Side-chain replacements in a minibinder against 4-carboxymuconolactone decarboxylase

The helical site on this 4-carboxymuconolactone decarboxylase from Pseudomonadota posed a mixed chemical problem: aliphatic and aromatic side chains lay beside arginine, lysine and histidine, so a partner had to cover nonpolar surface while accommodating charge. All structures and binding outcomes described here were computed, and none was measured.

Target sequence: MTAWAWGFGWSDDAIDVTTRSLMNLAMIGALGQMHEWKIHCRAAMNANGVTKEQVRAAIHVVAIYCGVPRALECFRVAQEVMAEQAAN

Starting minibinder, 90 residues: NKYKLSKEVKEKLKKKIKKLKKLVEEAKNGNDSSVSESEIIDLAFEIIEEILKDLDEEDQLEVFDKFFDVFFENGGDFEAIVEKLEEIVQ

The binder met the site with its second and third helices. At each step, a script made replacements in the best design so far, and the variant was compared with that design.

Step 1 introduced p.Leu61Phe/p.Phe67Ile into helix 3. Binder Leu61 had rested on target Ala63 and Val68, and binder Phe67 on target Leu72 and Phe75. The pair lowered predicted affinity and was discarded. The new phenylalanine also reached target Ile64, but the isoleucine touched only target Phe75, and binder Leu52 left target Val68. Either replacement could have been responsible.

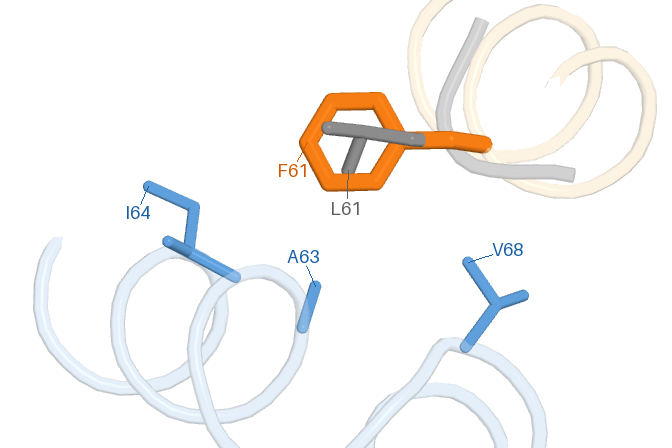
Replacement p.Leu61Phe beside target Ala63, Ile64 and Val68, with the old side chain gray, the new one orange and target residues blue. Throughout, dashed lines are the polar contacts of just the one model drawn; the text follows the consensus of the predictions, so the two can differ.

Step 2, p.Glu73Asp, shortened a helix 3 acid that had grazed target Arg56. The variant was predicted to bind about as well and was not kept. The aspartate formed a salt bridge with that arginine, perhaps adding little because binder Asp69 already paired with it.

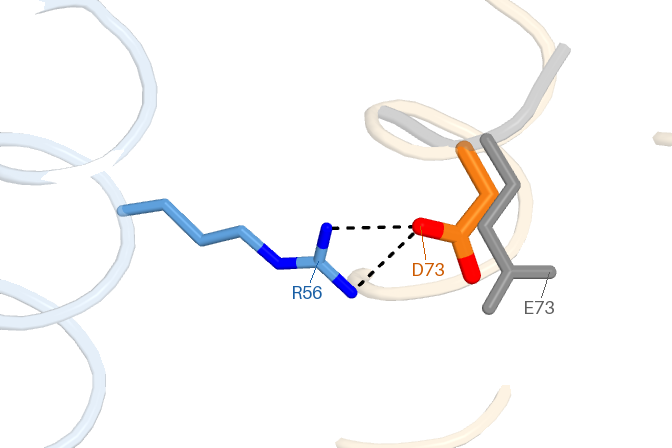
Replacement p.Glu73Asp with target Arg56.

Step 3 combined p.Leu52Lys/p.Phe68Trp. Binder Leu52, in helix 2, had contacted target Val68, while binder Phe68, in helix 3, lay against target Arg56, Ile59 and Phe75. Predicted binding was far worse, and the pair was dropped. The complex could not be modelled reliably. Charge beside a valine, an oversized ring, or both may have disrupted it.

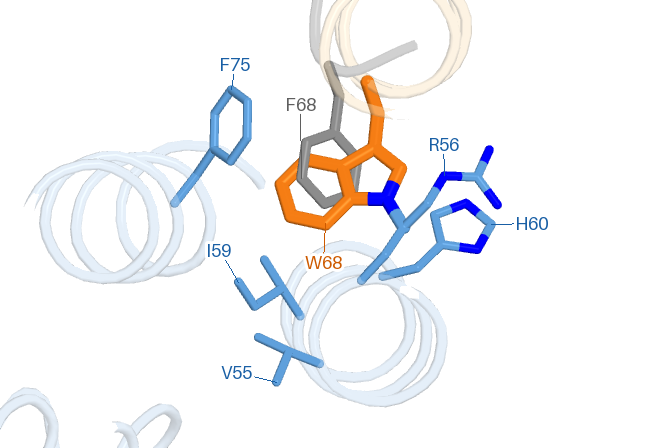
Replacement p.Phe68Trp with target Val55, Arg56, Ile59, His60 and Phe75.

Step 4 made p.Ile41Val/p.Phe45Tyr in helix 2, where Ile41 had touched target Gln79 and Phe45 had covered target Leu72, Phe75 and Arg76. These replacements were expected to make binding much weaker and were rejected. The valine only brushed the target, while the tyrosine retained the ring's contacts and hydrogen-bonded to target Gln79. The contacts did not readily explain so large a loss.

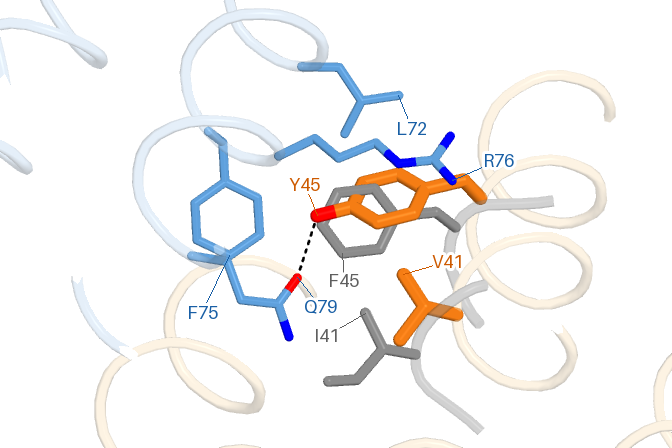
Replacements p.Ile41Val/p.Phe45Tyr with target Leu72, Phe75, Arg76 and Gln79.

Step 5, p.Phe45Asp, exchanged the same ring over target Leu72, Phe75 and Arg76 for a small acid. The variant was modelled as a far looser binder and was set aside. No dependable bound arrangement emerged, suggesting that a charge complementary to the arginine could not substitute for nonpolar packing.

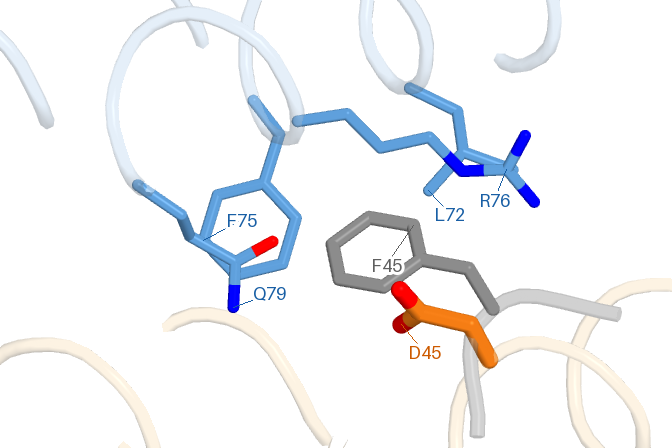
Replacement p.Phe45Asp with target Leu72, Phe75, Arg76 and Gln79.

Step 6, p.Phe67Tyr, added a hydroxyl to the binder ring lying against target Leu72 and Phe75. Predicted affinity fell, so phenylalanine stayed. Like the earlier isoleucine, tyrosine contacted only target Phe75, and its polar tip may have fitted these nonpolar surroundings poorly.

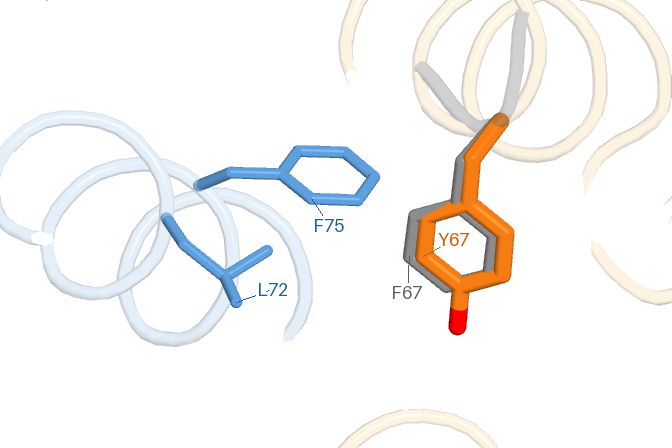
Replacement p.Phe67Tyr with target Leu72 and Phe75.

Step 7, p.Leu61Ala, trimmed the binder side chain on target Ala63 and Val68. The variant was predicted to bind much more weakly and was discarded. Alanine made no lasting contact, and neighbouring binder Gln60 lost target Val68. A methyl group was probably too short to cover this patch.

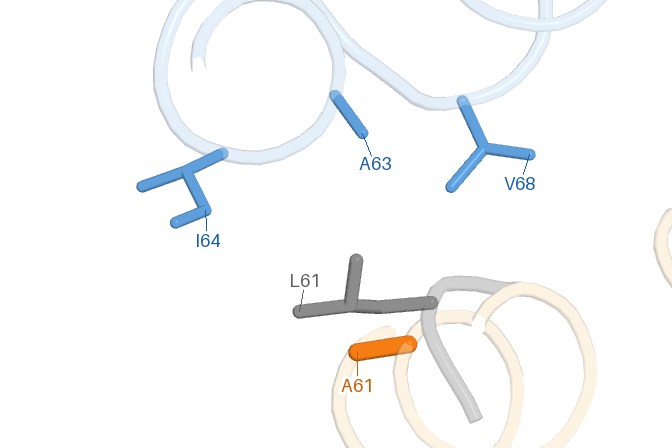
Replacement p.Leu61Ala with target Ala63, Ile64 and Val68.

Step 8 introduced p.Glu46Asp/p.Asp65Glu. Binder Glu46, in helix 2, had made no consistent contact, and binder Asp65, in helix 3, had hydrogen-bonded to target His60. Predicted binding was better, and this variant became the best design so far. Binder Asp46 and Glu49 both gained salt bridges to target Arg76, while the longer Glu65 kept the hydrogen bond and also lay against the histidine. Binder Phe45 reached target Gln79, and binder Phe68 reached target His60. Better charge pairing and closer packing may both have helped, but neither replacement was tested alone.

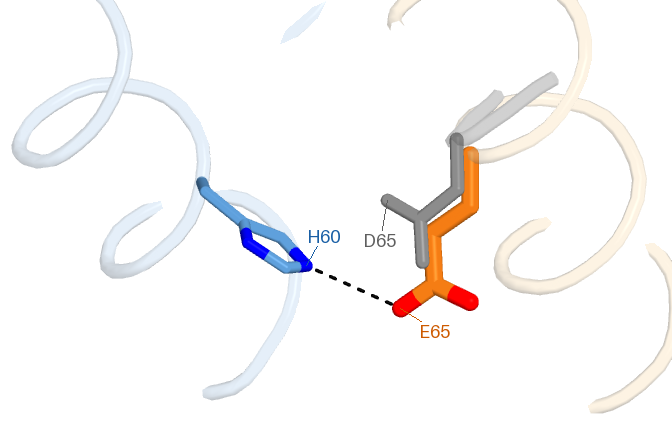
Replacement p.Asp65Glu with target His60.

Step 9, p.Asp42Tyr/p.Glu65Ile, exchanged two binder acids: Asp42 in helix 2, salt-bridged to target Arg76, and Glu65, bonded to target His60. The pair was expected to weaken binding greatly and was rejected. Tyrosine found no stable partner, isoleucine only skimmed the histidine, and binder Asp46 lost its salt bridge. Polar anchoring had apparently suffered on both helices.

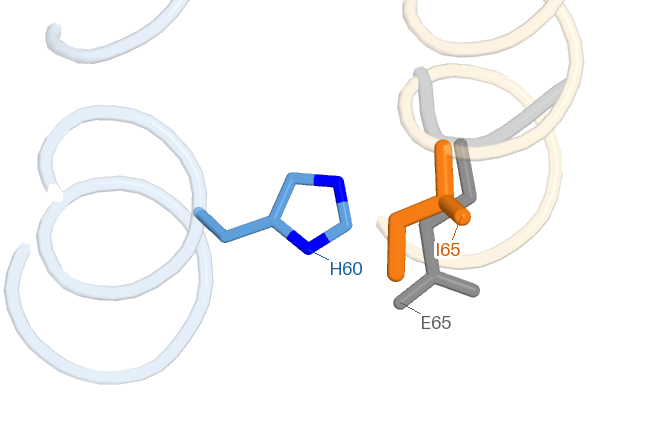
Replacement p.Glu65Ile with target His60.

Step 10 combined p.Leu61Val/p.Glu65Arg. Binder Leu61 by then touched target Ala63, Ile64 and Val68, and binder Glu65 held target His60. Modelled binding was far looser, and neither replacement was kept. Valine reached only target Val68, and arginine scarcely met the histidine. Shorter reach and positive charge near a basic surface were both plausible causes.

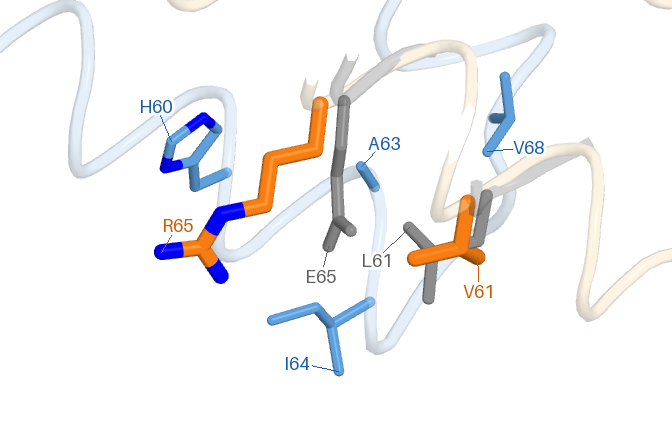
Replacements p.Leu61Val/p.Glu65Arg with target His60, Ala63, Ile64 and Val68.

Step 11 made p.Phe45Lys/p.Ile48Ser in helix 2. Binder Phe45 had spanned target Leu72, Phe75, Arg76 and Gln79, with binder Ile48 also on the leucine. Predicted affinity dropped sharply, and the pair was discarded. The binder could not be placed with confidence, probably because nonpolar cover was removed and a positive charge was brought near the arginine.

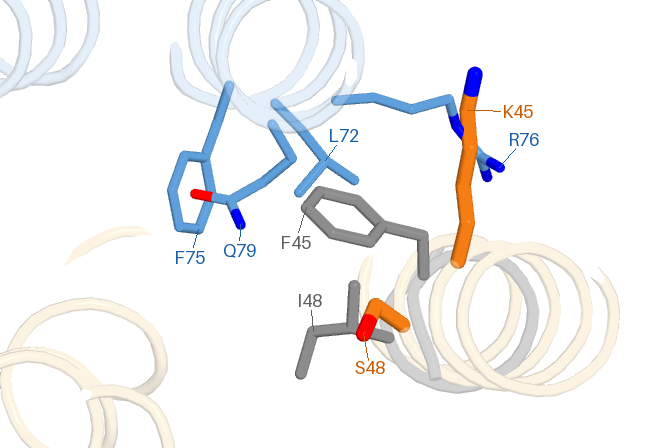
Replacements p.Phe45Lys/p.Ile48Ser laid onto the earlier design's pose, with target Leu72, Phe75, Arg76 and Gln79.

Step 12, p.Glu65Ser, put a small polar residue in place of the binder acid bonded to target His60. The variant was predicted to bind more weakly, so glutamate remained. Serine hardly touched the histidine. Only aspartate and glutamate had formed the hydrogen bond, suggesting that a carboxylate suited this position.

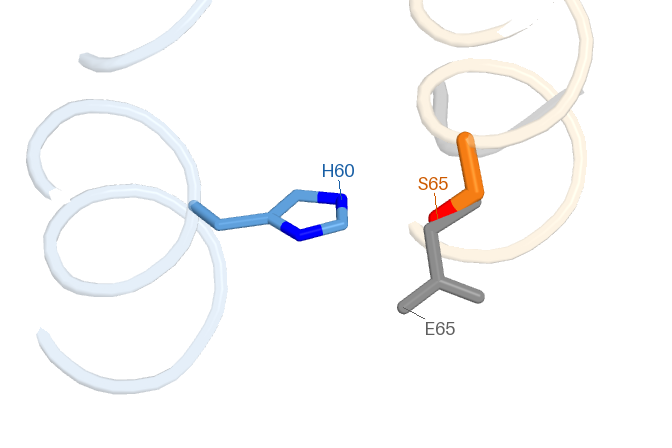
Replacement p.Glu65Ser with target His60.

Step 13 revisited p.Phe45Asp, now with binder Asp46 beside the ring that covered target Leu72, Phe75, Arg76 and Gln79. Predicted binding was far worse, and the replacement was rejected. The aspartate merely grazed target Arg76 and Gln79. Binder Asp42 and Asp46 lost their salt bridges, and binder Ile48 left target Leu72, implying that the ring helped seat helix 2.

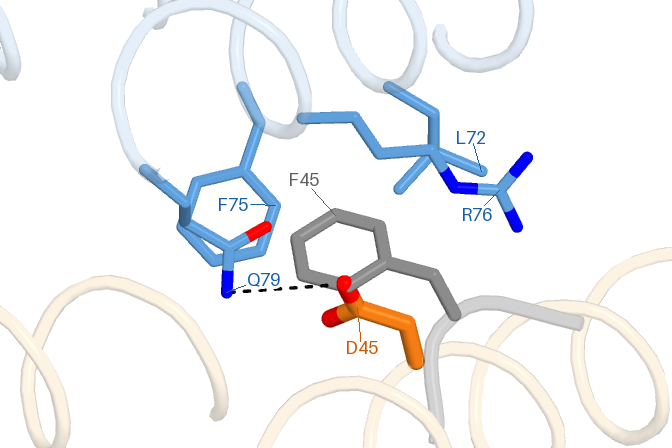
Replacement p.Phe45Asp with target Leu72, Phe75, Arg76 and Gln79.

Step 14, p.Phe68Leu, replaced the binder ring lying against target Arg56, Ile59, His60 and Phe75. It was expected to tighten binding and was carried into the new best design so far. Leucine kept these partners except target Ile59, which binder Phe64 now reached, although binder Asp42 lost its salt bridge to target Arg76. The smaller side chain may have let helix 3 settle more closely.

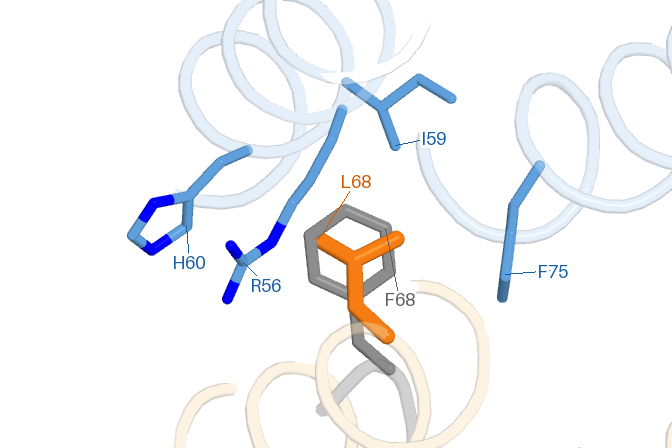
Replacement p.Phe68Leu with target Arg56, Ile59, His60 and Phe75.

Step 15, p.Phe64Leu, made the same exchange one turn away, where binder Phe64 touched target Ile59, Ala63, Val68, Ala71, Leu72 and Phe75. Modelled binding was looser, and the ring was retained. Leucine reached only target Val68 and Phe75, and helix 2 traded some contacts for others, losing the salt bridge from binder Glu49 but regaining that from Asp42. This broad nonpolar surface apparently needed the larger side chain.

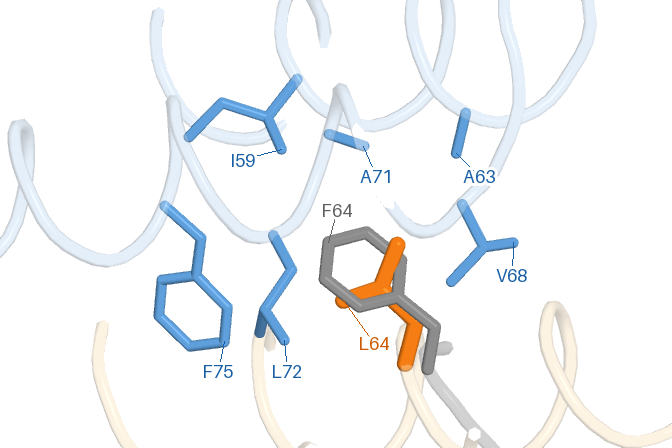
Replacement p.Phe64Leu with target Ile59, Ala63, Val68, Ala71, Leu72 and Phe75.

Step 16 tested p.Leu61Val alone, shortening the binder residue on target Ala63, Ile64 and Val68. Predicted affinity fell steeply, and the variant was dropped. Valine again touched only target Val68. As with alanine, insufficient reach was the likely cause, and this replacement alone might have accounted for the loss in step 10.

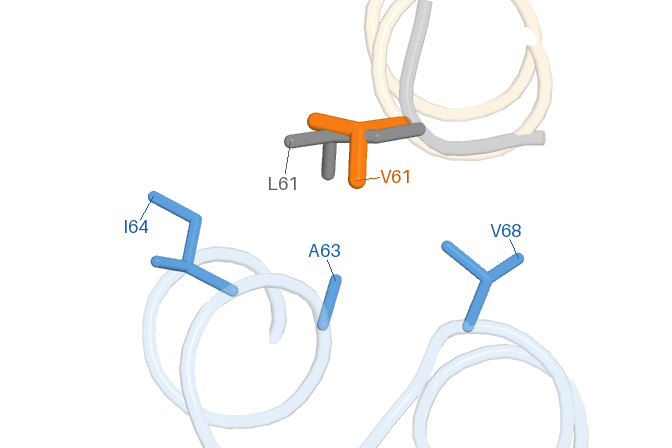
Replacement p.Leu61Val with target Ala63, Ile64 and Val68.

Step 17 introduced p.Asp42Gln/p.Leu68Tyr. Binder Asp42 now only brushed target Arg76, while binder Leu68 rested on target Arg56, His60 and Phe75. The variant was predicted to bind far more weakly and was discarded. Glutamine remained peripheral. Tyrosine hydrogen-bonded to the backbone of target Arg56 but lost His60, and binder Phe72 left target Lys52. Binder Phe45 also gained a backbone hydrogen bond with target Arg76. Crowding by the tyrosine would fit the earlier gain with leucine, though its effect was not isolated.

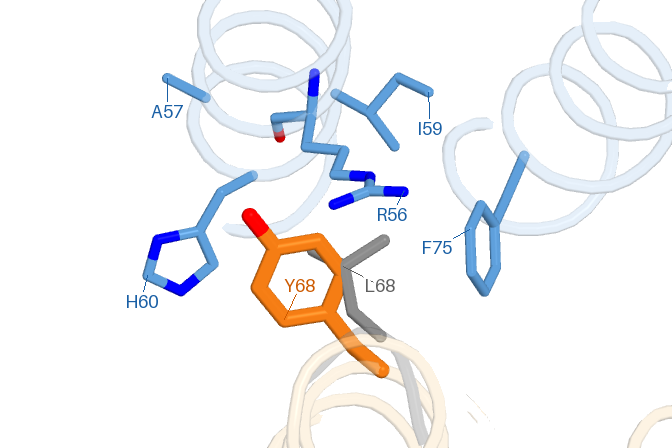
Replacement p.Leu68Tyr with target Arg56, Ala57, Ile59, His60 and Phe75.

Step 18, p.Asp42Asn, neutralized the binder acid at the fringe of target Arg76. Predicted binding was on par with that of the best design so far, which was retained. Asparagine made similarly slight contact. The charge was probably dispensable because binder Asp46 and Glu49 already engaged the arginine.

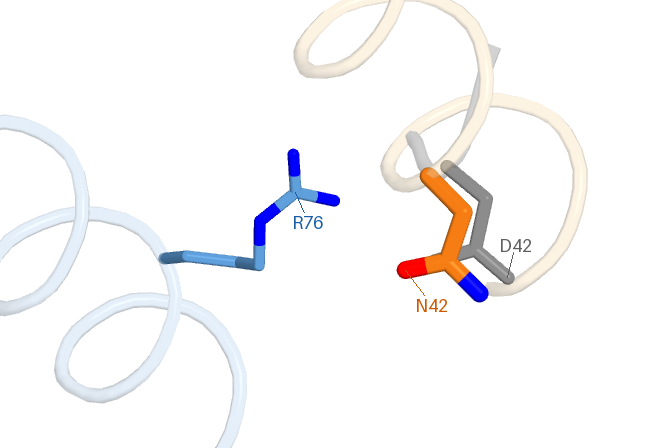
Replacement p.Asp42Asn with target Arg76.

Step 19 combined p.Tyr3Phe/p.Leu61Phe. Binder Tyr3 lay in a loop without sustained target contact, and binder Leu61 covered target Ala63, Ile64 and Val68. The pair was expected to leave binding about the same and was not adopted. Binder Phe3 stayed clear of the target, while Phe61 kept the leucine's partners. Binder Asp42 and Glu65 gained salt bridges to target Arg76 and Arg56, respectively, but binder Glu65 and Leu68 lost packing on target His60. Position 61 thus seemed to tolerate a ring, pointing tentatively to p.Phe67Ile as the liability in step 1.

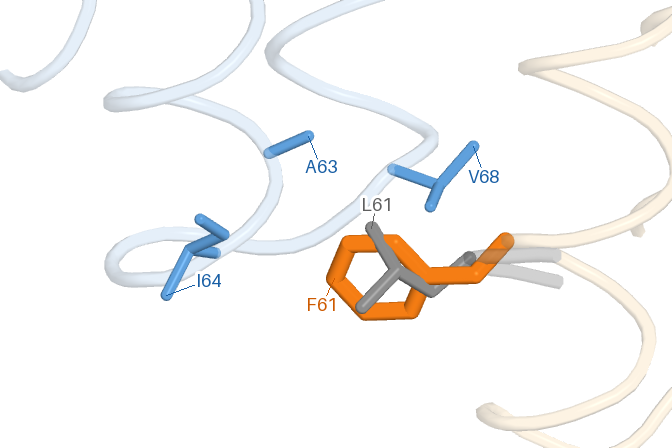
Replacement p.Leu61Phe with target Ala63, Ile64 and Val68.

The best design overall came from step 14 and carried p.Glu46Asp/p.Asp65Glu/p.Phe68Leu. It was predicted to bind far better than the starting design, with a confidently modelled interface.

Final sequence: NKYKLSKEVKEKLKKKIKKLKKLVEEAKNGNDSSVSESEIIDLAFDIIEEILKDLDEEDQLEVFEKFLDVFFENGGDFEAIVEKLEEIVQ

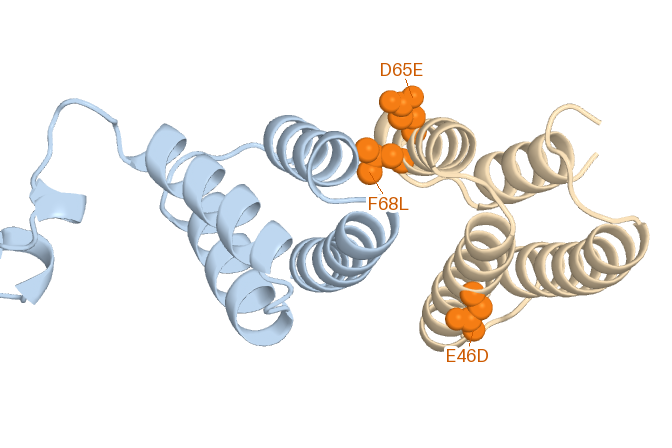
The final complex, with the target pale blue, the binder pale orange and side chains differing from the start as orange spheres.

The predictions favored a nonpolar centre fitted to the target surface around Val68, Leu72 and Phe75. It was carried by phenylalanines at binder positions 45, 64 and 67, and by leucine or a comparably long nonpolar residue at 61. At binder position 68, leucine was preferred to phenylalanine. Binder Ile48, Leu52, Phe71 and Phe72 completed the packing, although none was varied alone.

Around that centre, the predictions favored acids: binder Asp46 and Glu49 against target Arg76, binder Glu65 against target His60, and binder Asp69 against target Arg56. They disfavored charge at binder position 45, short side chains at 61, a smaller one at 64, loss of the carboxylate at 65 and tyrosine at 67. Larger rings at 68 were suspect but had appeared only in paired replacements. An added hydrogen bond or salt bridge did not by itself ensure better predicted binding.